A nanobody against a Fibrobacter major paralogous domain-containing protein

The surface covered by this nanobody consisted of a tyrosine-rich strand segment, a second segment bearing lysines and a valine, and neighboring loops with aromatic and acidic side chains. It belonged to a major paralogous domain-containing protein from Fibrobacter, of which the sequence here may be a single domain. All structures and binding effects were computed rather than measured, and the predictions may be mistaken.

Target: MKMYQMLFGIAALGVSCFNAACSFDDSSSSAVKPDYTVYEGTLVDERDGQVYKTVTIVDKYDDSVTWMAENLNFEPKIGKSFCHECEKYGRLYTWAAAVDSAAEFSDEAKGFGFHNFMLSGYIELEGHVRGVCPEGWRLIDYNDFDWFRMLTKSGDPVNYAVKMMKSATDWNGIDEFGLNILPAGYHYEGTYYATPSAEPEHVVEWREGGEAAYFWTSNDHGNADGAFAEYFAPENYDPVFPDVQKSKVLTKFYGLSVRCIKR

Starting nanobody: QVQLQESGGGLEQPGGSLRLSCATSGVSVSDVNMGWYRQAPGKQRELVATFYIDGRTDYADFVEGRFTISRDNAKNTVYLQMNGLRPEDTAVYYCHAEGADREARTAVEYWGQGTQVTVSS

Structure prediction before any mutation:
Amino acid sequence: MKMYQMLFGIAALGVSCFNAACSFDDSSSSAVKPDYTVYEGTLVDERDGQVYKTVTIVDKYDDSVTWMAENLNFEPKIGKSFCHECEKYGRLYTWAAAVDSAAEFSDEAKGFGFHNFMLSGYIELEGHVRGVCPEGWRLIDYNDFDWFRMLTKSGDPVNYAVKMMKSATDWNGIDEFGLNILPAGYHYEGTYYATPSAEPEHVVEWREGGEAAYFWTSNDHGNADGAFAEYFAPENYDPVFPDVQKSKVLTKFYGLSVRCIKR
Amino acid sequence: QVQLQESGGGLEQPGGSLRLSCATSGVSVSDVNMGWYRQAPGKQRELVATFYIDGRTDYADFVEGRFTISRDNAKNTVYLQMNGLRPEDTAVYYCHAEGADREARTAVEYWGQGTQVTVSS
């Protein structure tokens, strides 16, 4: 009788690549499957010829997601976007630009970029949209980063998935997924009233560049001029918990980063 | 016209308490991010606490659990409950609102005139 299980010719390290590469069920149930595997790729944005790195993460259940591994740097013709070291950080987009309210690229968010004008009351943008993303890609929603939190192990530090998402070279992360989240900050442009009686002042500022990250989502906020953004806090933001990441509601006129996910 | 009116400042002993109020008109406190900043003489204005539109709160590290920001939508007012006061908390405290100007289609920030908090040493 053949024992088994000896040697499928299986190297321990090759188990993850072997399983992923072969896309088959190994009848030897004793093989250890890795928690996830990361595949690097590229995306060419046909609108302007820019090339972006991408990552595809495949979990132990063969579910996968493909992300841009860089912030979007496309300059739309109609939507507002801003450059603050954008060769490094990508461009910063108003929410109207991020969801493509002007319908330059799709009709999915037509007219939702500010507040809704409906005589019957406010109407939220619902569902996923392409937004300003390249064709075949979509703007993130406020659940998309949470998917990575399920890839940590028992005994990992608090918020370790956030540290794994952040850039190792240009921030304080370890970039385990190749996602390379960068602290692009945000663009503020607006009216500033220094006191109740002061004359208003027009202000244009790049805030928190090199310190925090903000990403627009397709999630509208149903009763205000705000929408949901995903926020990666500065180092030392919380004295107890490192690497804070959470959702915020911000005014739709802020310029924030855009990240895209393959549809 | 948006108005932010602070009150509740004064002189207090170390370990004492004060409650600051920011009575707001011209905008609903539920439609803007409301915050408290402080500025000591010769220092830069610094964030103390934020009450976001969605009801979440954030605090500067130096607060160390001593202060609580809250929002009363019915009174259109934001509060800062300050406990465990220290001499280094001595400053002018400013109410702040951050949101959108729909007519101008821009962001907007409003500041109050401030209220003095003095903690004896």

Residues are numbered sequentially along each chain, not by an antibody scheme. At the start, nanobody Ala107, Glu109 and Trp111, in and just after CDR3, paired backbone to backbone with target Glu189, Thr191 and Tyr193, as strands do in a sheet. Nanobody Glu109, Arg102 and Asp58 formed salt bridges with target Arg207, Asp225 and Lys246, respectively. Each design added edits to the best design so far and was compared with it.

Ile53Leu with Ala107Thr gave a predicted loss. In CDR2, leucine settled against target His221, Asn223 and Val249, where isoleucine had made little contact. Thr107 kept the backbone pairing and added hydrogen bonds to target Tyr188 and Glu189, but nanobody Glu109 lost its backbone hydrogen bond to Tyr188. The branched threonine may have disturbed a close fit.

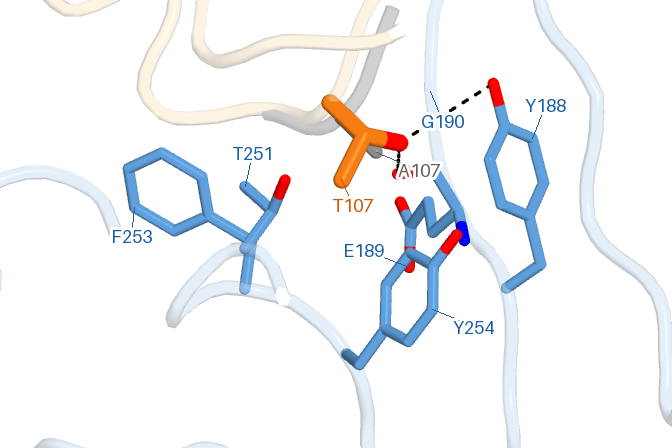
Ala107Thr beside target Tyr188, Glu189 and Tyr254, with the old side chain gray, the new one orange and target residues blue. The close-ups each come from a single predicted structure, whose polar contacts are dashed; the text counts only contacts that most of the models share.

Gly99Tyr and Glu109Ser, both in CDR3, were computed to be highly unfavorable. No reliable binding arrangement emerged. Serine could not replace the glutamate's salt bridge to target Arg207, and tyrosine added bulk where glycine had just grazed target Thr251. Either could have been responsible.

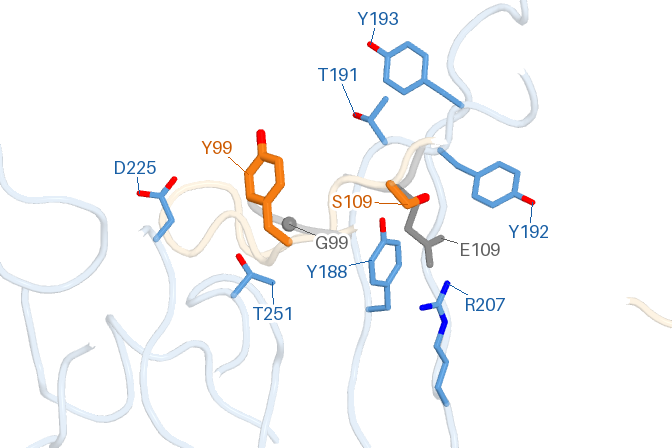
Gly99Tyr and Glu109Ser laid onto the earlier pose, near target Tyr188, Arg207 and Thr251.

The design with Glu109Gln and Tyr110Phe was expected to be a much weaker binder. Its position on the target was also uncertain. Phenylalanine preserved the ring that had rested on target Tyr193, while glutamine preserved the glutamate's shape without its charge. This suggested that the charge facing target Arg207 mattered, although the missing tyrosine hydroxyl could have contributed.

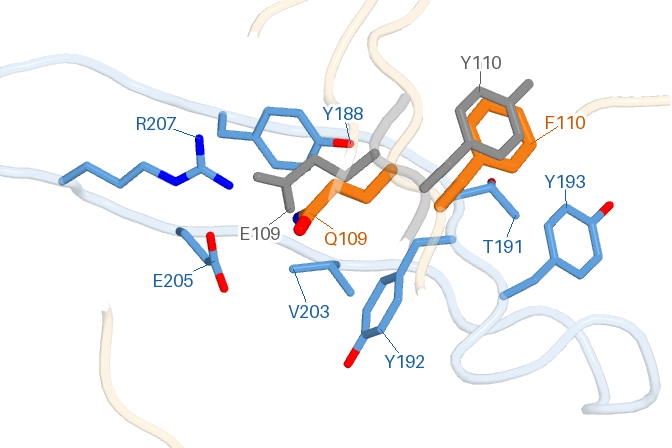
Glu109Gln and Tyr110Phe near target Tyr192, Tyr193 and Arg207.

Arg56Phe with Ala100Gly brought a predicted gain. In CDR2, phenylalanine gave up the arginine's hydrogen bond to the backbone of target Ser247 and found no lasting partner. In CDR3, glycine only brushed target Asp225 and Phe253, against which alanine had packed. Nanobody Ile53 gained contact with target Ala224. Removing a positive charge near the target's lysines or freeing the loop may have helped. Both edits were carried forward.

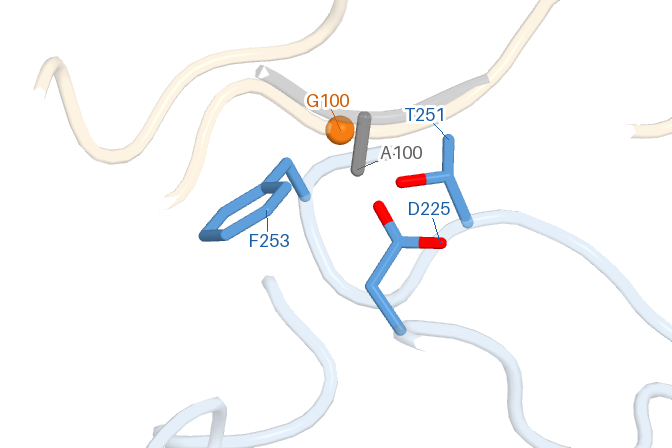
Ala100Gly near target Asp225, Thr251 and Phe253.

A large predicted loss followed Phe56Arg and Arg105Gln. The restored Arg56 hardly reached target Ser247. In CDR3, Gln105 stayed against target Phe114 and Phe253 and gained a backbone hydrogen bond with target Lys80. It lacked arginine's positive charge, which can interact well with aromatic rings, but its effect could not be separated from the reversal at position 56.

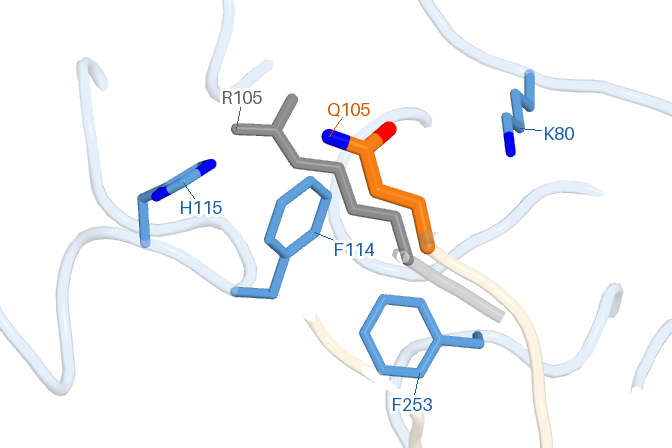
Arg105Gln among target Lys80, Phe114 and Phe253.

Asp58Thr with Tyr110Trp was computed to be unfavorable. The CDR2 aspartate had by then bridged target Lys246 and Lys248, whereas neutral threonine made only glancing contacts. Tryptophan lay against target Tyr193 as tyrosine had, and nanobody Phe56 gained contact with Lys246. The lost salt bridges were the most evident cost.

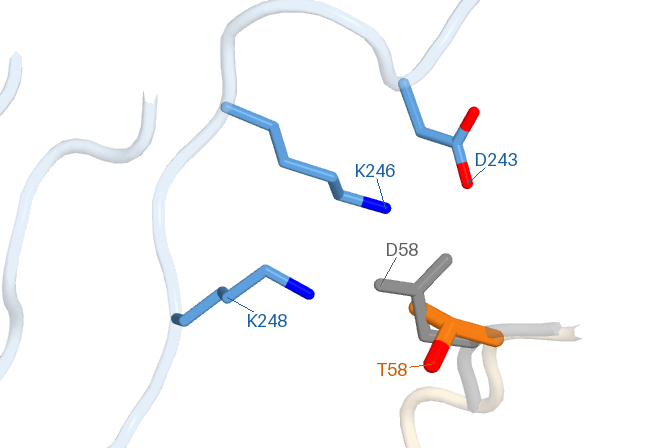
Asp58Thr near target Asp243, Lys246 and Lys248.

Tyr52Gly and Ile53Leu, adjacent in CDR2, produced a design expected to be a stronger binder. Glycine surrendered the tyrosine's packing and hydrogen bond with target Lys248, while leucine kept contact with target Ala224 and added nonpolar Val249. Removing the ring may have let the loop settle differently. This became the best design so far.

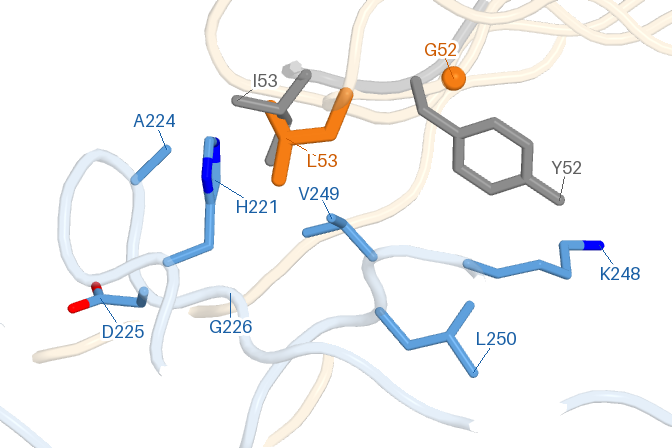
Tyr52Gly and Ile53Leu near target Ala224, Lys248 and Val249.

Leu53Tyr with Tyr110Trp led to a predicted loss. Tyr53 left target Ala224, spread across His221, Asn223, Asp225 and Val249, and hydrogen-bonded to the backbone of target Gly226. Trp110 again simply rested on target Tyr193. The broader contact did not explain the loss, and the tryptophan, now present in another weaker design, may have contributed.

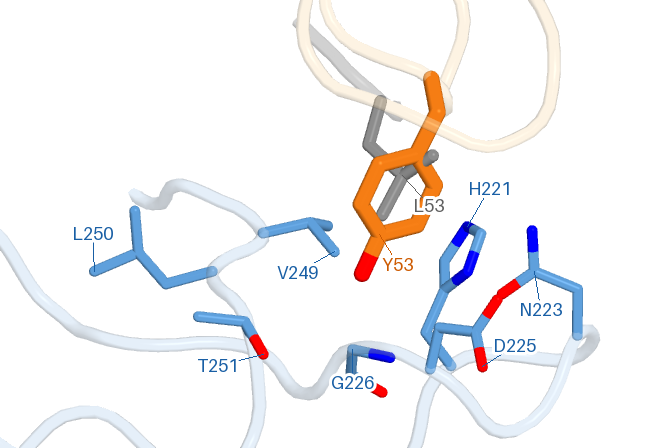
Leu53Tyr near target His221, Asn223, Gly226 and Val249.

The pair Leu53Phe and Asp54Ser was computed to be strongly unfavorable. Phenylalanine exchanged target Ala224 for Gly226 and Leu250, and both edited CDR2 residues still touched target Val249. Farther away, nanobody Arg102 lost its packing against target His115. A ring may have fitted poorly at position 53, or the acid at position 54 may have been useful near the lysines.

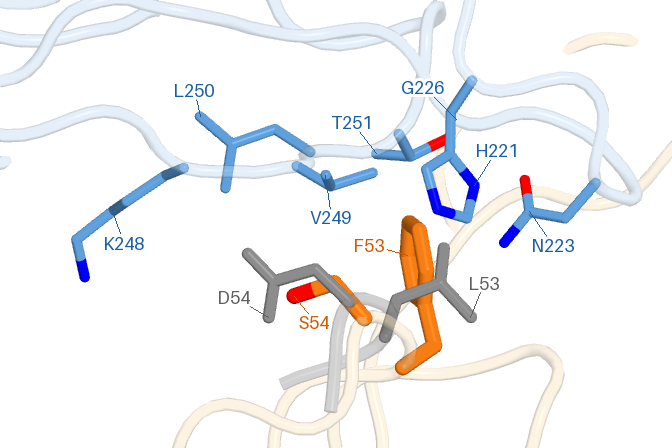
Leu53Phe and Asp54Ser near target Gly226, Val249 and Leu250.

With Arg102Leu and Ala107His, the nanobody was expected to be a far weaker binder. The complex could not be modelled with confidence. Leucine could supply neither the arginine's salt bridge to target Asp225 nor its hydrogen bond to target His115. Histidine may also have been too large for the alanine's place against target Tyr188 and Tyr254.

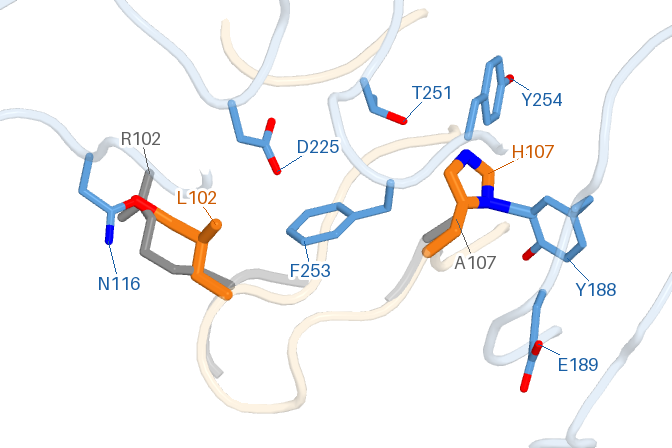
Arg102Leu and Ala107His near target Tyr188, Asp225 and Tyr254.

Val32Tyr with Leu53Ile was computed to be favorable. Neither valine nor tyrosine at this CDR1 position made lasting contact with the target. The restored Ile53 kept target Val249 and traded Ala224 for His221. These contacts left the gain unexplained, though an indirect effect on loop shape was possible. Both edits were retained.

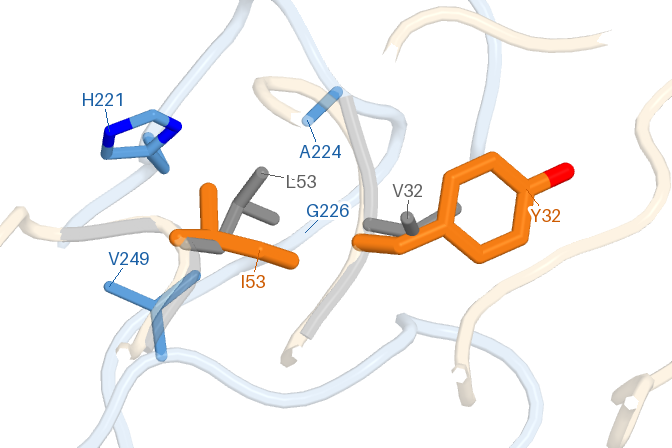
Val32Tyr and Leu53Ile with target His221, Ala224 and Val249.

Asp101Ser and Thr106Asn, both in CDR3, resulted in a predicted loss. Position 101 only skimmed target Phe253 before and after. Asn106 lay against target Glu189 and Gly190 but lacked the threonine's hydrogen bond to the Glu189 backbone, a possible cost at the end of the paired strand.

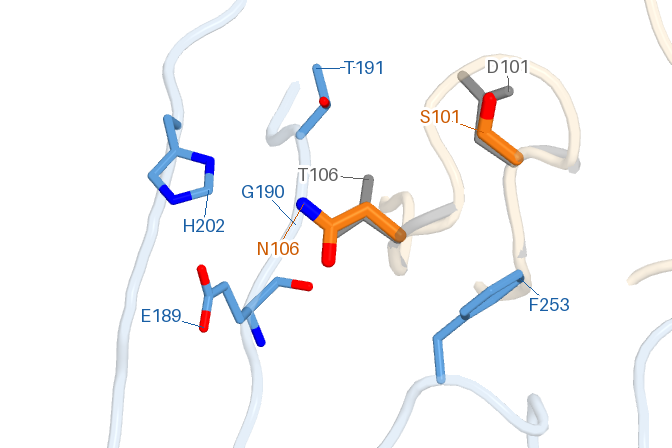
Asp101Ser and Thr106Asn near target Glu189, Gly190 and Phe253.

Asp54Glu with Tyr110Asp brought a large predicted loss. No dependable complex was obtained. Glutamate lengthened the acid beside target Val249, while aspartate replaced a ring that had covered target Tyr193 with a small charged group. The latter was the harsher chemical change, though it was not tested alone.

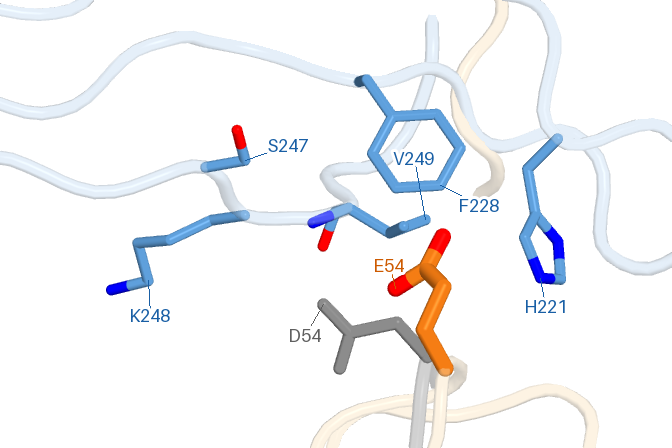
Asp54Glu laid onto the earlier pose, near target Ser247, Lys248 and Val249.

Gly100Ser and Thr106Ile left predicted binding about unchanged. Serine added hydrogen bonds to target Thr251 and the Asp225 backbone and met target Phe253. Isoleucine touched target Glu189 and Gly190 without the threonine's hydrogen bond, and nanobody Glu109 lost its bond to target Tyr188. Gains and costs may have cancelled, and neither edit was kept.

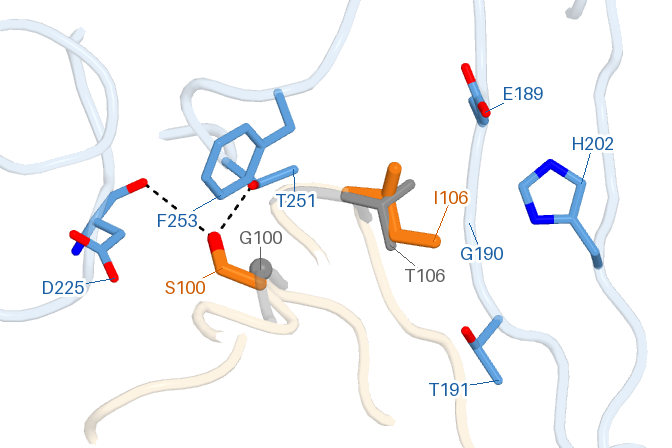
Gly100Ser and Thr106Ile near target Glu189, Asp225 and Thr251.

The combination of Phe56Leu and Tyr110Met was computed to be roughly neutral. Leu56, like phenylalanine, had no persistent partner. Methionine took over the contact with target Tyr193, suggesting that a flexible nonpolar chain could stand in for the ring, although nanobody Val108 lost contact with target Thr191. The best design so far stood.

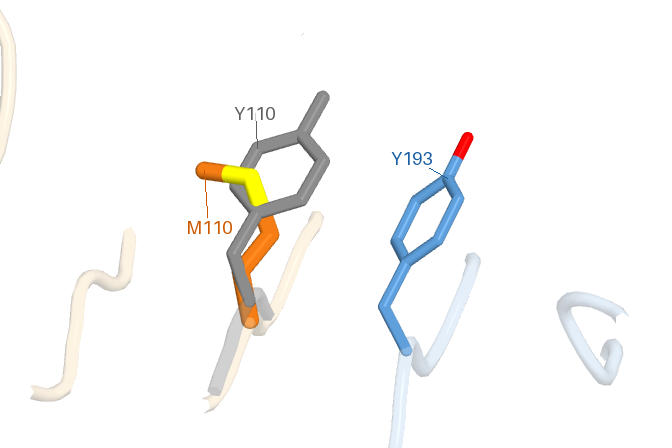
Tyr110Met beside target Tyr193.

Gly100Asn with Tyr110Leu made a design expected to be a weaker binder. Asparagine reached target Phe114 and Phe253 and hydrogen-bonded to Thr251 and the backbones of Ala224 and Asp225, but nanobody Arg105 lost its contact with Phe114. Leucine remained against target Tyr193. The asparagine may have crowded the arginine, or leucine may have covered the ring less well.

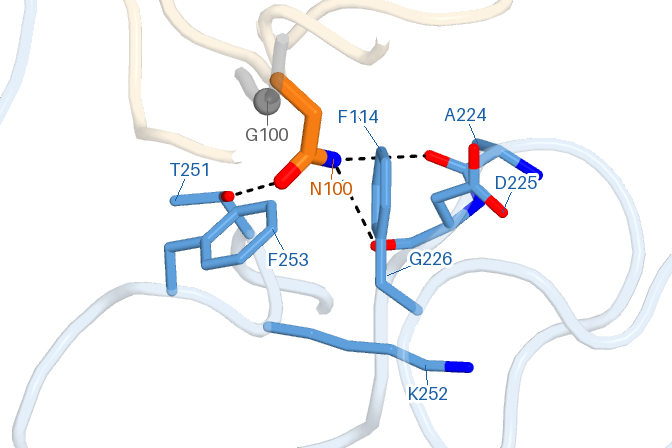
Gly100Asn among target Phe114, Asp225, Thr251 and Phe253.

Asp54Val and Tyr110His were computed to be unfavorable. Valine still met target Val249, histidine still met target Tyr193, and nanobody Asp58 gained packing against target Tyr237. The contacts offered no clear reason for the loss.

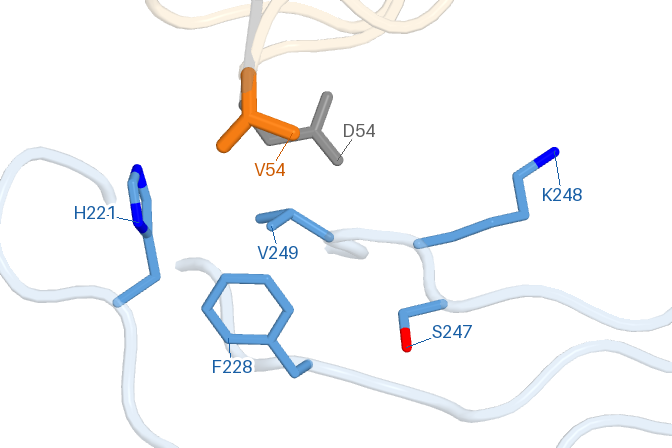
Asp54Val near target Ser247, Lys248 and Val249.

The best design overall came from the Val32Tyr and Leu53Ile step and differed from the start by Val32Tyr, Tyr52Gly, Arg56Phe and Ala100Gly. It was expected to be a much stronger binder than the starting nanobody, and its interface was modelled with confidence.

Final nanobody: QVQLQESGGGLEQPGGSLRLSCATSGVSVSDYNMGWYRQAPGKQRELVATFGIDGFTDYADFVEGRFTISRDNAKNTVYLQMNGLRPEDTAVYYCHAEGGDREARTAVEYWGQGTQVTVSS

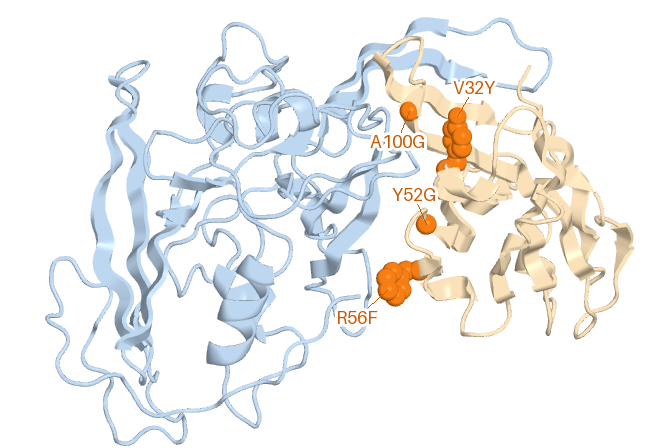
The final complex, with the target pale blue, the nanobody pale orange and side chains that differ from the start as orange spheres.

Because the edits came in pairs, preferences at single positions remained inferences. The predictions favored a binder whose residues 107 to 111 paired with the target strand from Glu189 to Tyr193. Along it they favored a hydrogen-bonding threonine at position 106, a small alanine at 107 against target Tyr188 and Tyr254, glutamate at 109 facing target Arg207, and tyrosine, or perhaps methionine, at 110 against target Tyr193. Around this core they favored keeping binder Asp58 by target Lys246, Arg102 by target Asp225, and Arg105 against target Phe114 and Phe253.

Near target Val249, the predictions favored isoleucine or leucine at binder position 53 with aspartate at 54. The best design also had glycine at 52 and 100, a nonpolar residue at 56 and tyrosine at 32, none in firm contact with the target. The changes to avoid, on these predictions, were neutralizing the salt-bridge partners, enlarging position 107, placing a ring at 53 or an acid at 110, and adding bulk at 99 or 100, since extra contacts did not in themselves bring a predicted gain.